Q: How does a binder grip a surface where oily side chains sit among charged ones? It has to cover the first kind without stranding the second away from water. That is the problem posed by this site on a PadR family transcriptional regulator from Hydrogenibacillus schlegelii.

Target: MDHFARIHALFVLLDRAPIVGRRRLQKIACLAGLPFRFEFGDRGPYSYDLDAVTDRLVGEGLIATEATPEGTAYRLTDRGRRFFARLTADGYRFEPAEDVAALARLSPDRLEALATLEHFMRLGLSEDEAKKKIEALRPALKAVL

Starting minibinder, 77 residues: DEEEEEEEAEFLAELRRLQKRHKDNDEDFESILTNLLRLFFGGGSARRAEEEEERRRRRYRRYYDDDDYDRRRRRRR

Co-folded model of the target and the binder:
């Protein structure tokens, strides 16, 4: 596991779009393919390490948070952008698997549905099989599939 | 344990490479690297392991509780 690759990838995510909501950050990171291990539970993907790394970067002043009516907003600070630039200059690269700005505009339910769909398809289900399984397990997600 | 020791060794190796590449004495950059080392790998006792497990459980519980937004919106009368 390369901690600097993880940090750099998270910076790429936040450089592409500000992200509002701790749960949304997890889902967007999962869909974008950040190099963390995600476990899938009742509310979709969660990575303890991502949550911990994010908080450590906030504590070091590389990521800023702001309370908003829609949740905690995450963004890079000026220090964070400078550190990100130095990692990039040293050769770190990460290409998100999805359009991050587009993901950042999606509802939490839509993000959860997409992440769970992708998870089931990686386990071998067809898209139709995965959608039917999601509808059976979480009927409330039917409207956003 | 052995996996954590390997991770720390890899982190230290990359930290040295970054320090060498950016030796133009950027004190802020050096401070960030030093603090990240401490934050990721400080301590390795059994007590630290128990504290980390407790923090992991607290983070997981927080993630599944009400939204951080809802907790920040305290009711007033």
């Amino acid at each position: 596991m390369d901690h600097f690759a993880r940090i750099h990838a998270l910076f790429v995510l936040l450089d592409r779009a500000p992200i509002v909501g701790r749960r949304r950050l997890q889902k967007i990171a999962c869909l974008a393919g950040l190099p963390f291990r995600f476990e899938f539970g009742d509310r979709g993907p969660y990575s303890y390490d991502l949550d911990a790394v994010t908080d450590r970067l906030v504590g070091e002043g590389l990521i800023a948070t702001e309370a908003t009516p829609e949740g905690t907003a995450y963004r890079l600070t000026d220090r964070g952008r400078r550190f990100f630039a130095r990692l990039t200059a040293d050769g770190y690269r990460f290409e998100p698997a999805e359009d991050v700005a587009a993901l950042a505009r999606l509802s939490p339910d839509r993000l959860e549905a997409l992440a769970t769909l992708e998870h089931f398809m990686r386990l071998g289900l067809s898209e139709d099989e995965a959608k039917k399984k999601i509808e059976a397990l979480r009927p409330a997600l039917k409207a956003v599939l | 344990d052995e996996e954590e020791e390997e991770e720390e060794a890899e982190f230290l190796a990359e930290l040295r490479r970054l320090q060498k590449r950016h030796k133009d004495n950027d004190e802020d950059f050096e401070s960030i690297l030093t603090n990240l080392l401490r934050l990721f790998f400080g301590g390795g006792s059994a007590r630290r392991a128990e504290e980390e497990e407790e923090r992991r459980r607290r983070r997981y519980r927080r993630y599944y509780d009400d939204d951080d937004y809802d907790r920040r919106r305290r009711r007033r009368r």

A: Every structure and outcome here is computed, not measured. Initially, binder helices 1 and 2 cover target F4, F83 and L87, while helix 3 reaches toward target Y46 and Y48. Each mutant is compared with the incumbent, the best design so far.

Q: Take L18D+S31Q+L33N+D67V. Binder L18, in helix 1, rests on target F4, L87 and D90, and L33, in helix 2, on target F4 and F83. S31 and D67 only graze the target.

A: It ranks lower, with no reliable pose. Polar groups probably suit that oily patch poorly, though four simultaneous changes obscure the cause.

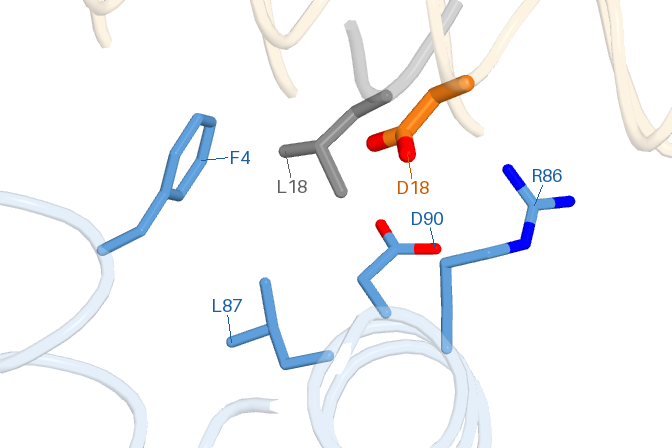
L18D beside target F4, R86, L87 and D90, with the old side chain gray, the new one orange and target residues blue. Throughout, dashed lines are the polar contacts of just the one model drawn; the text counts only contacts that most of the models share.

Q: What about E10S+R21Y+I32F+R59Q? Binder E10 brushes target M1, R21 pairs with target D90, I32 in helix 2 contacts target E60, L62, R79 and F83, and R59 in helix 3 pairs with target D51 and D55.

A: The predicted effect is negative, and placement is uncertain. Lost salt bridges or crowding at position 32 could be responsible.

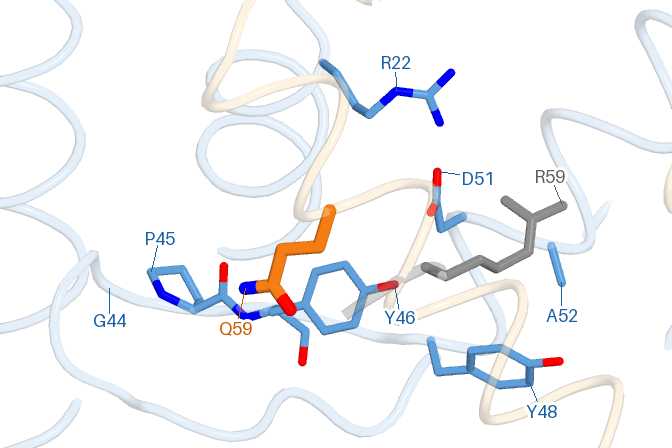
R59Q, overlaid on the earlier pose, near target Y48, D51 and A52.

Q: And D28E+Y63H? Binder D28, in helix 2, forms a salt bridge with target R79. Y63, in helix 3, lies against target R23, Q26 and Y46.

A: This ranks higher and becomes the incumbent. Binder E28 pairs with target R82, perhaps through its longer reach, while H63 has no lasting contact. Binder E14 also trades its hydrogen bond to target Y92 for bonds to target H3. Neither mutation can take sole credit.

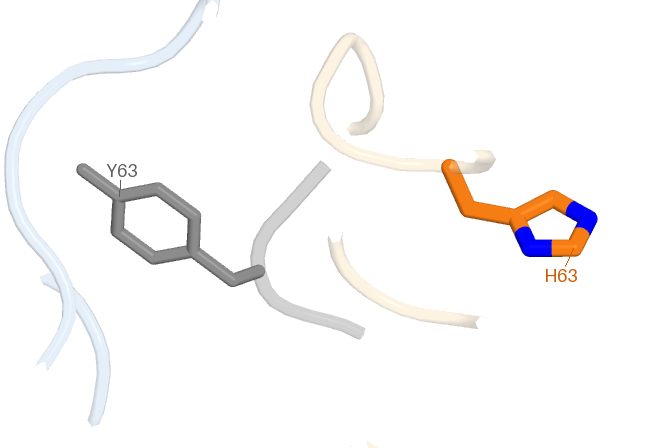
Y63H, with the old binder overlaid on the new pose and no target residue close enough to draw.

Q: How does I32K+D65Q+R72Y fare? Binder I32 sits against target L62, R79 and F83, D65 pairs with target R43, and R72 has no stable partner.

A: It is expected to reduce affinity sharply, and no dependable pose emerges. Lysine would plausibly put a positive charge on an oily spot beside target R79.

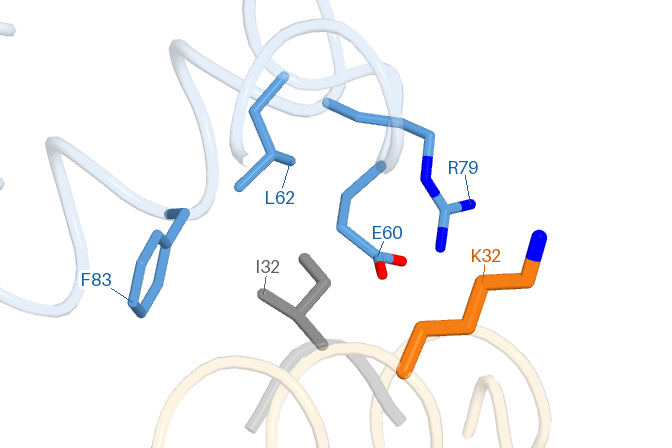
I32K among target E60, L62, R79 and F83.

Q: Consider E27P+A49Y+E53K. Of these, only binder E53, in helix 3, has a steady contact, with target Y48.

A: The predicted effect is positive, so all three carry forward. The pose shifts, none of the new residues holds the target, and binder Y64 leaves target R43. The contacts don't explain the gain.

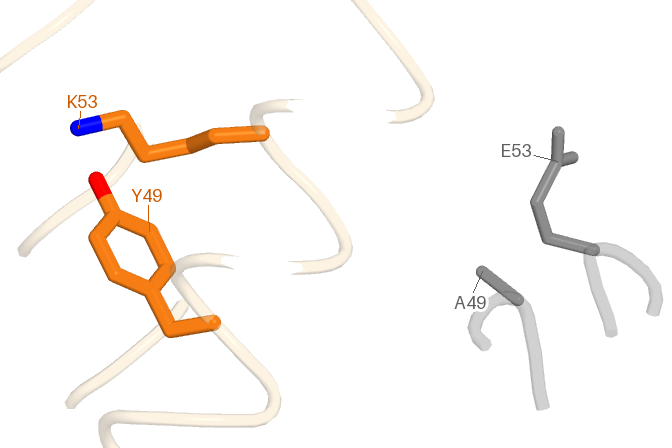
E53K and A49Y, with the old binder overlaid on the new pose and no target residue within drawing range.

Q: What of F11G+L18W+F29Y? Binder F11, in helix 1, covers target H3 and F4, L18 meets target F4, L87 and D90, and F29, in helix 2, lies on target F83 and R86.

A: That ranks far lower and cannot be placed with confidence. Glycine removes a ring and tends to destabilize helices, while the two larger side chains may not fit.

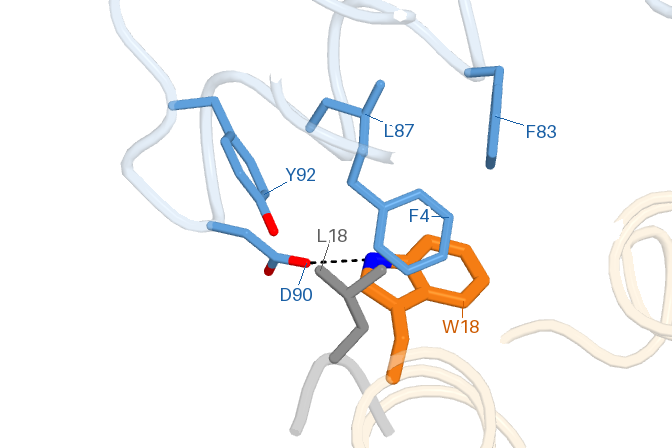
L18W near target F4, F83, L87, D90 and Y92.

Q: Take E7L+R71Y. Binder E7, in helix 1, hydrogen-bonds to target H3, and R71, in helix 4, has no regular contact.

A: It is expected to reduce affinity. Binder L7 only skims target H3 and Y71 finds no partner, so a hydrogen bond seems to be lost for little return.

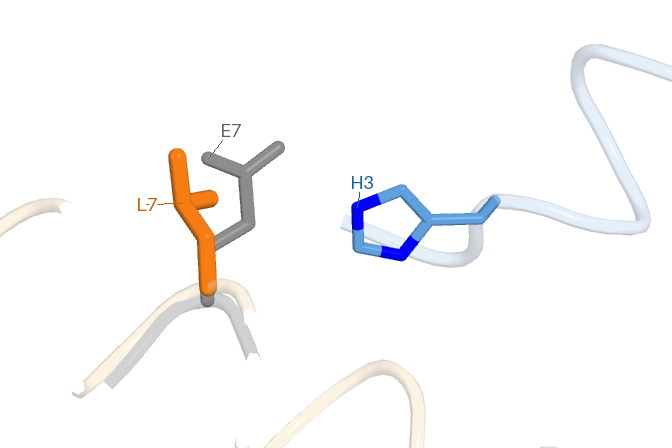
E7L beside target H3.

Q: And E7L+E14Q+R62S+D68P? Binder E7 has that same bond. E14, also in helix 1, bonds to target H3 and touches target F4, close to the like charge of target D2. R62 and D68 hold nothing steadily.

A: This ranks higher and takes over as incumbent. Binder L7 now nestles against target M1 and H3, with a backbone hydrogen bond to H3. Binder Q14 bonds to the backbone of target M1 and H3, and E28 regains target R79. Removing repulsion from target D2 may let helix 1 settle, which would explain why leucine fits better here.

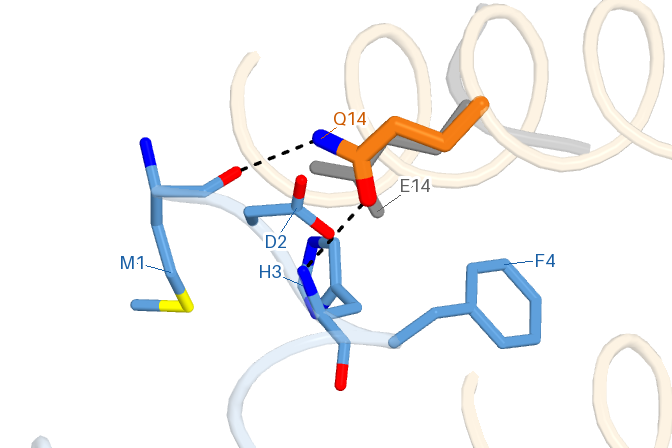
E14Q beside target M1, D2, H3 and F4.

Q: What happens with E10D+Q14F? Both binder residues hydrogen-bond to the backbone at the target's N-terminus.

A: The predicted effect is strongly negative, leaving no trustworthy pose. Phenylalanine's side chain cannot make those bonds, and the shorter aspartate may not reach.

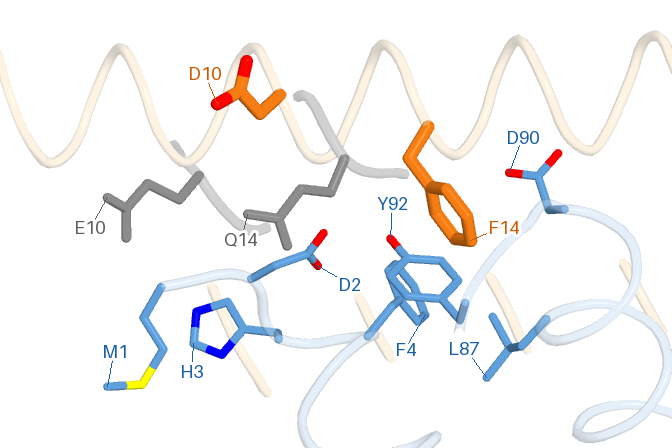
Q14F and E10D near target M1, D2, H3, F4 and Y92.

Q: How about Y60A+R71Y? Neither binder residue keeps a contact with the target.

A: It ranks about level, and the incumbent stays. The replacements make no lasting contacts either, consistent with positions outside the interface.

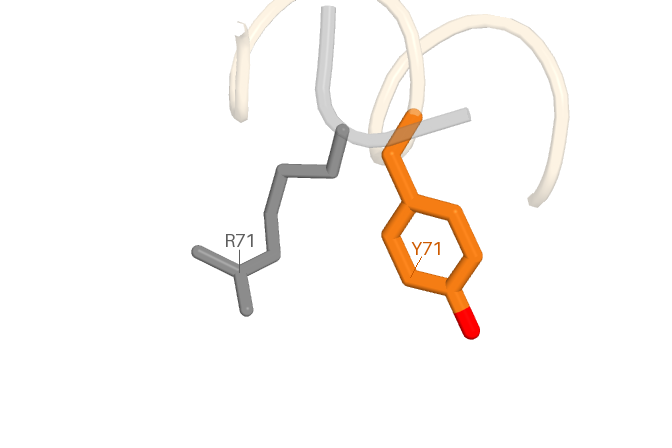
R71Y, with the old binder overlaid on the new pose and no target residue near enough to show.

Q: Consider H22N+E30N+R71Y. Binder H22, in the loop after helix 1, hydrogen-bonds to target R86 and D90. The other two have no steady partners.

A: The predicted effect is roughly neutral, so nothing is kept. Binder N22 retains target R86 but not D90, the pose moves, and binder E28 stops resting on target R79. Asparagine apparently covers enough of histidine's role.

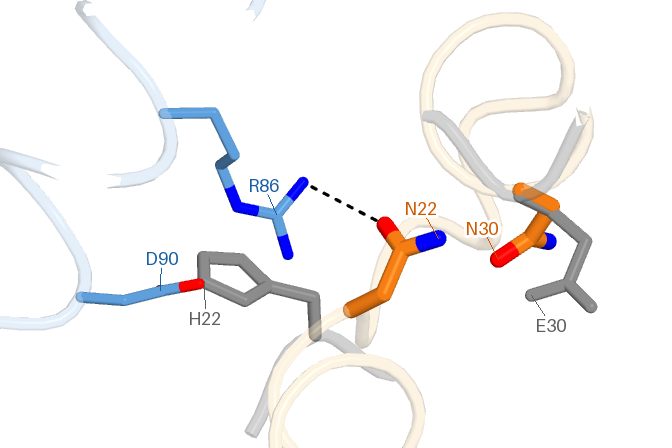
H22N and E30N, with target R86 and D90.

Q: And Q14E+F40M+R47E? Binder Q14 holds the target's N-terminal backbone, F40 in helix 2 lies on target V53 and R56, and R47 has no stable contact.

A: It ranks much lower. Binder E14 again faces the like charge of target D2, L7 loses target H3, and M40 touches only target R56. This supports the idea that position 14 helps seat L7, although the lost ring may also matter.

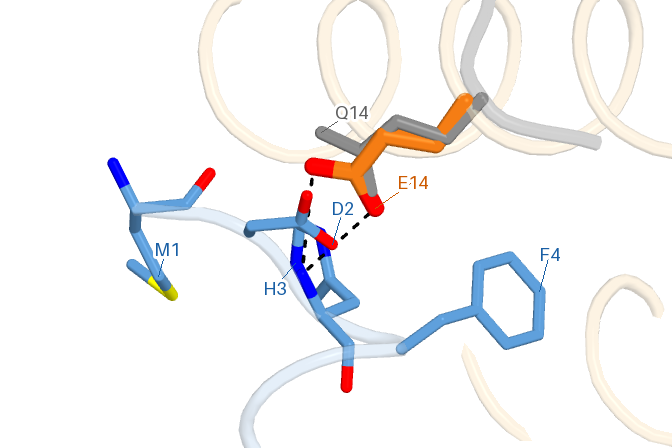
Q14E beside target M1, D2, H3 and F4.

Q: What about F11L+E28I+I32F? Binder F11 covers target H3 and F4, E28 pairs with target R79 and R82, and I32 meets target L62, R79 and F83.

A: This is expected to reduce affinity greatly, and its pose is unresolved. Two salt bridges become impossible, and oily replacements may still be the wrong shape.

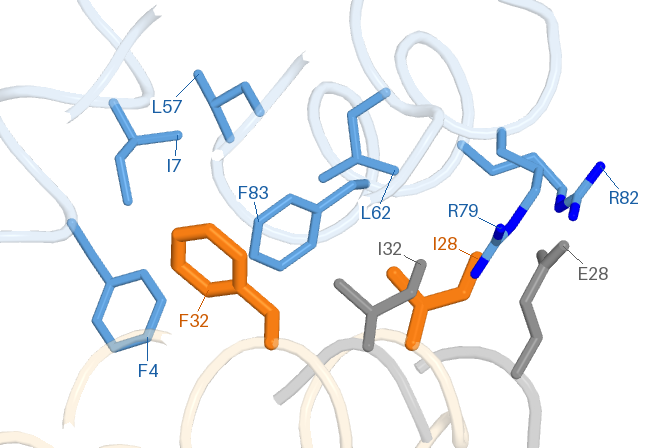
I32F and E28I near target L62, R79, R82 and F83.

Q: Take F11I+H22S, changing the binder's ring on target H3 and F4 and its loop contact with target R86 and D90.

A: It ranks far lower, without a credible pose. Isoleucine lacks a flat face, and serine may be too short. Either could account for it.

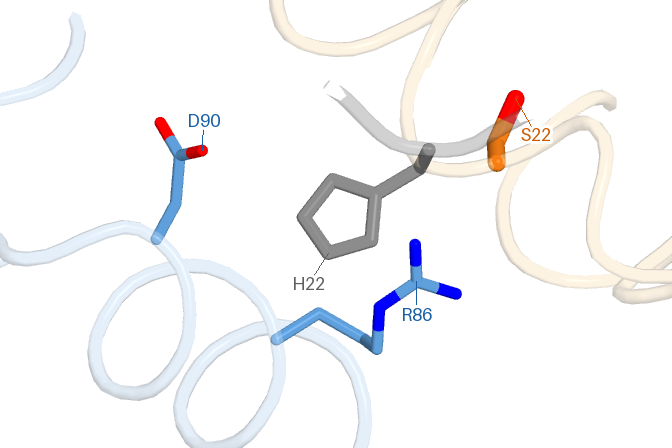
H22S beside target R86 and D90.

Q: And F11I+L18F+D26E+E28Q? Binder F11 and L18 share target F4, loop residue D26 pairs with target R86, and E28 with target R79 and R82.

A: The predicted effect is heavily negative, with placement again in doubt. Reshaping the packing around target F4 while removing a charge probably disturbs too much.

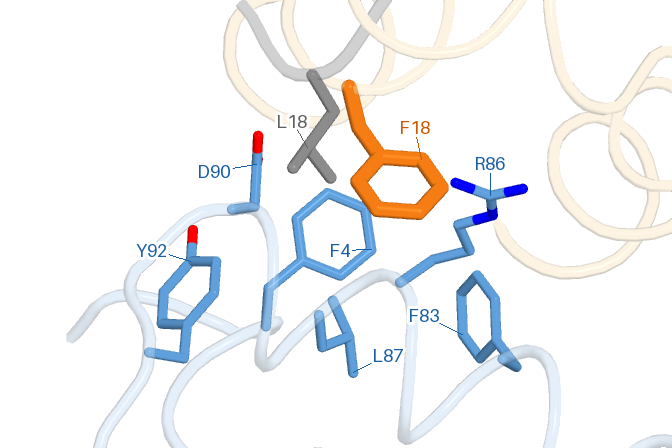
L18F among target F4, F83, R86, L87, D90 and Y92.

Q: How does L15A+H22N do? Binder L15, in helix 1, touches target F4, and H22 bonds to target R86 and D90.

A: Expected affinity is essentially unchanged, and the incumbent remains. Binder A15 still reaches target F4, N22 keeps target R86, and I32 adds target E60. Position 15 seems not to need bulk.

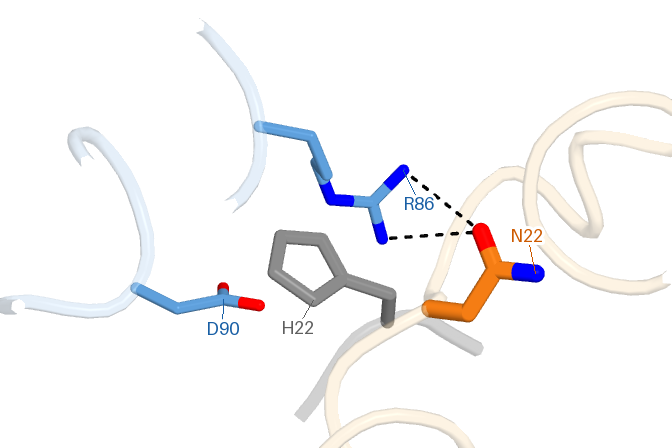
H22N beside target R86 and D90.

Q: Consider F11S+I32A+F40L. These binder residues cover target H3 and F4, target L62, R79 and F83, and target V53 and R56, respectively.

A: It ranks much lower, in a shifted pose. Binder S11 scarcely reaches its partners and A32 keeps only target R79, while L40 retains both contacts. Binder Q14 swaps target M1 for Y92, and R21 gains a salt bridge to target D90. Lost packing at 11 and 32 is the likelier cause.

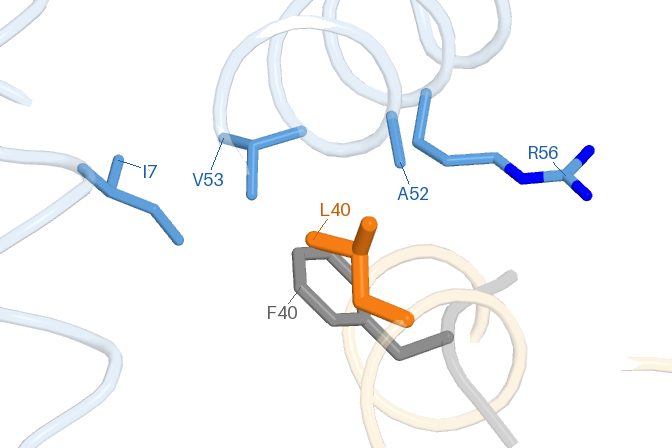
F40L near target I7, A52, V53 and R56.

Q: What of Q14S+H22I+I32S? Binder Q14 bonds to the backbone of target M1 and H3, H22 to target R86 and D90, and I32 packs against target L62, R79 and F83.

A: The predicted effect is strongly negative. The pose changes: binder S14 bonds to target Y92, S32 to target E60, and I22 merely grazes target F83 and R86. Binder L7 loses target M1 and H3. The new hydrogen bonds apparently cannot replace the lost contacts.

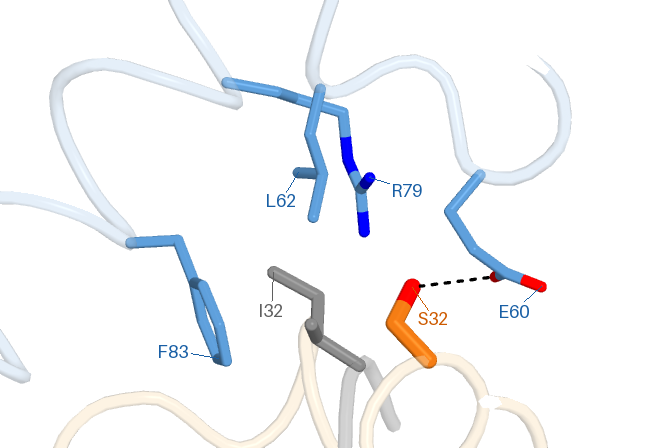
I32S among target E60, L62, R79 and F83.

Q: Which design comes out best?

A: The one carrying D28E+Y63H, E27P+A49Y+E53K and E7L+E14Q+R62S+D68P. It ranks far higher than the start, with a confidently predicted interface made by helices 1 and 2 and their connecting loop.

Its sequence: DEEEEELEAEFLAQLRRLQKRHKDNDPEFESILTNLLRLFFGGGSARRYEEEKERRRRRYRSHYDDDPYDRRRRRRR

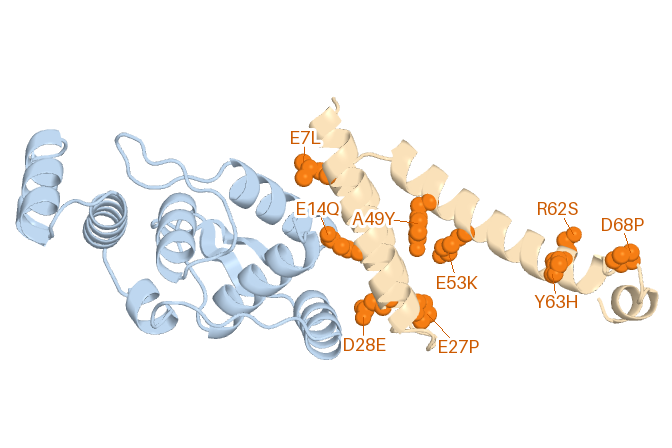
The final complex, with the target pale blue, the binder pale orange and side chains that differ from the start as orange spheres.

Q: What does this target want from a binder?

A: The predictions favor an oily core of specific shape: binder F11, L18, F29, I32 and L33 over target F4, L62, F83 and L87, extended by binder L36 and by F40 on target V53. At the target's N-terminus, they favor binder L7 together with a neutral hydrogen-bonding Q14, supported by E10. At the rim, they favor acids at binder 24, 26 and 28 facing target R86, R82 and R79, with histidine or asparagine at 22. Binder positions 15, 60 and 71 look tolerant.

They disfavor a negative charge at binder 14, beside target D2, and shrinking, enlarging or adding polarity to the core. Every mutant altering binder 11, 18 or 32 ranks lower, but each carries other mutations too, so these preferences remain inferences.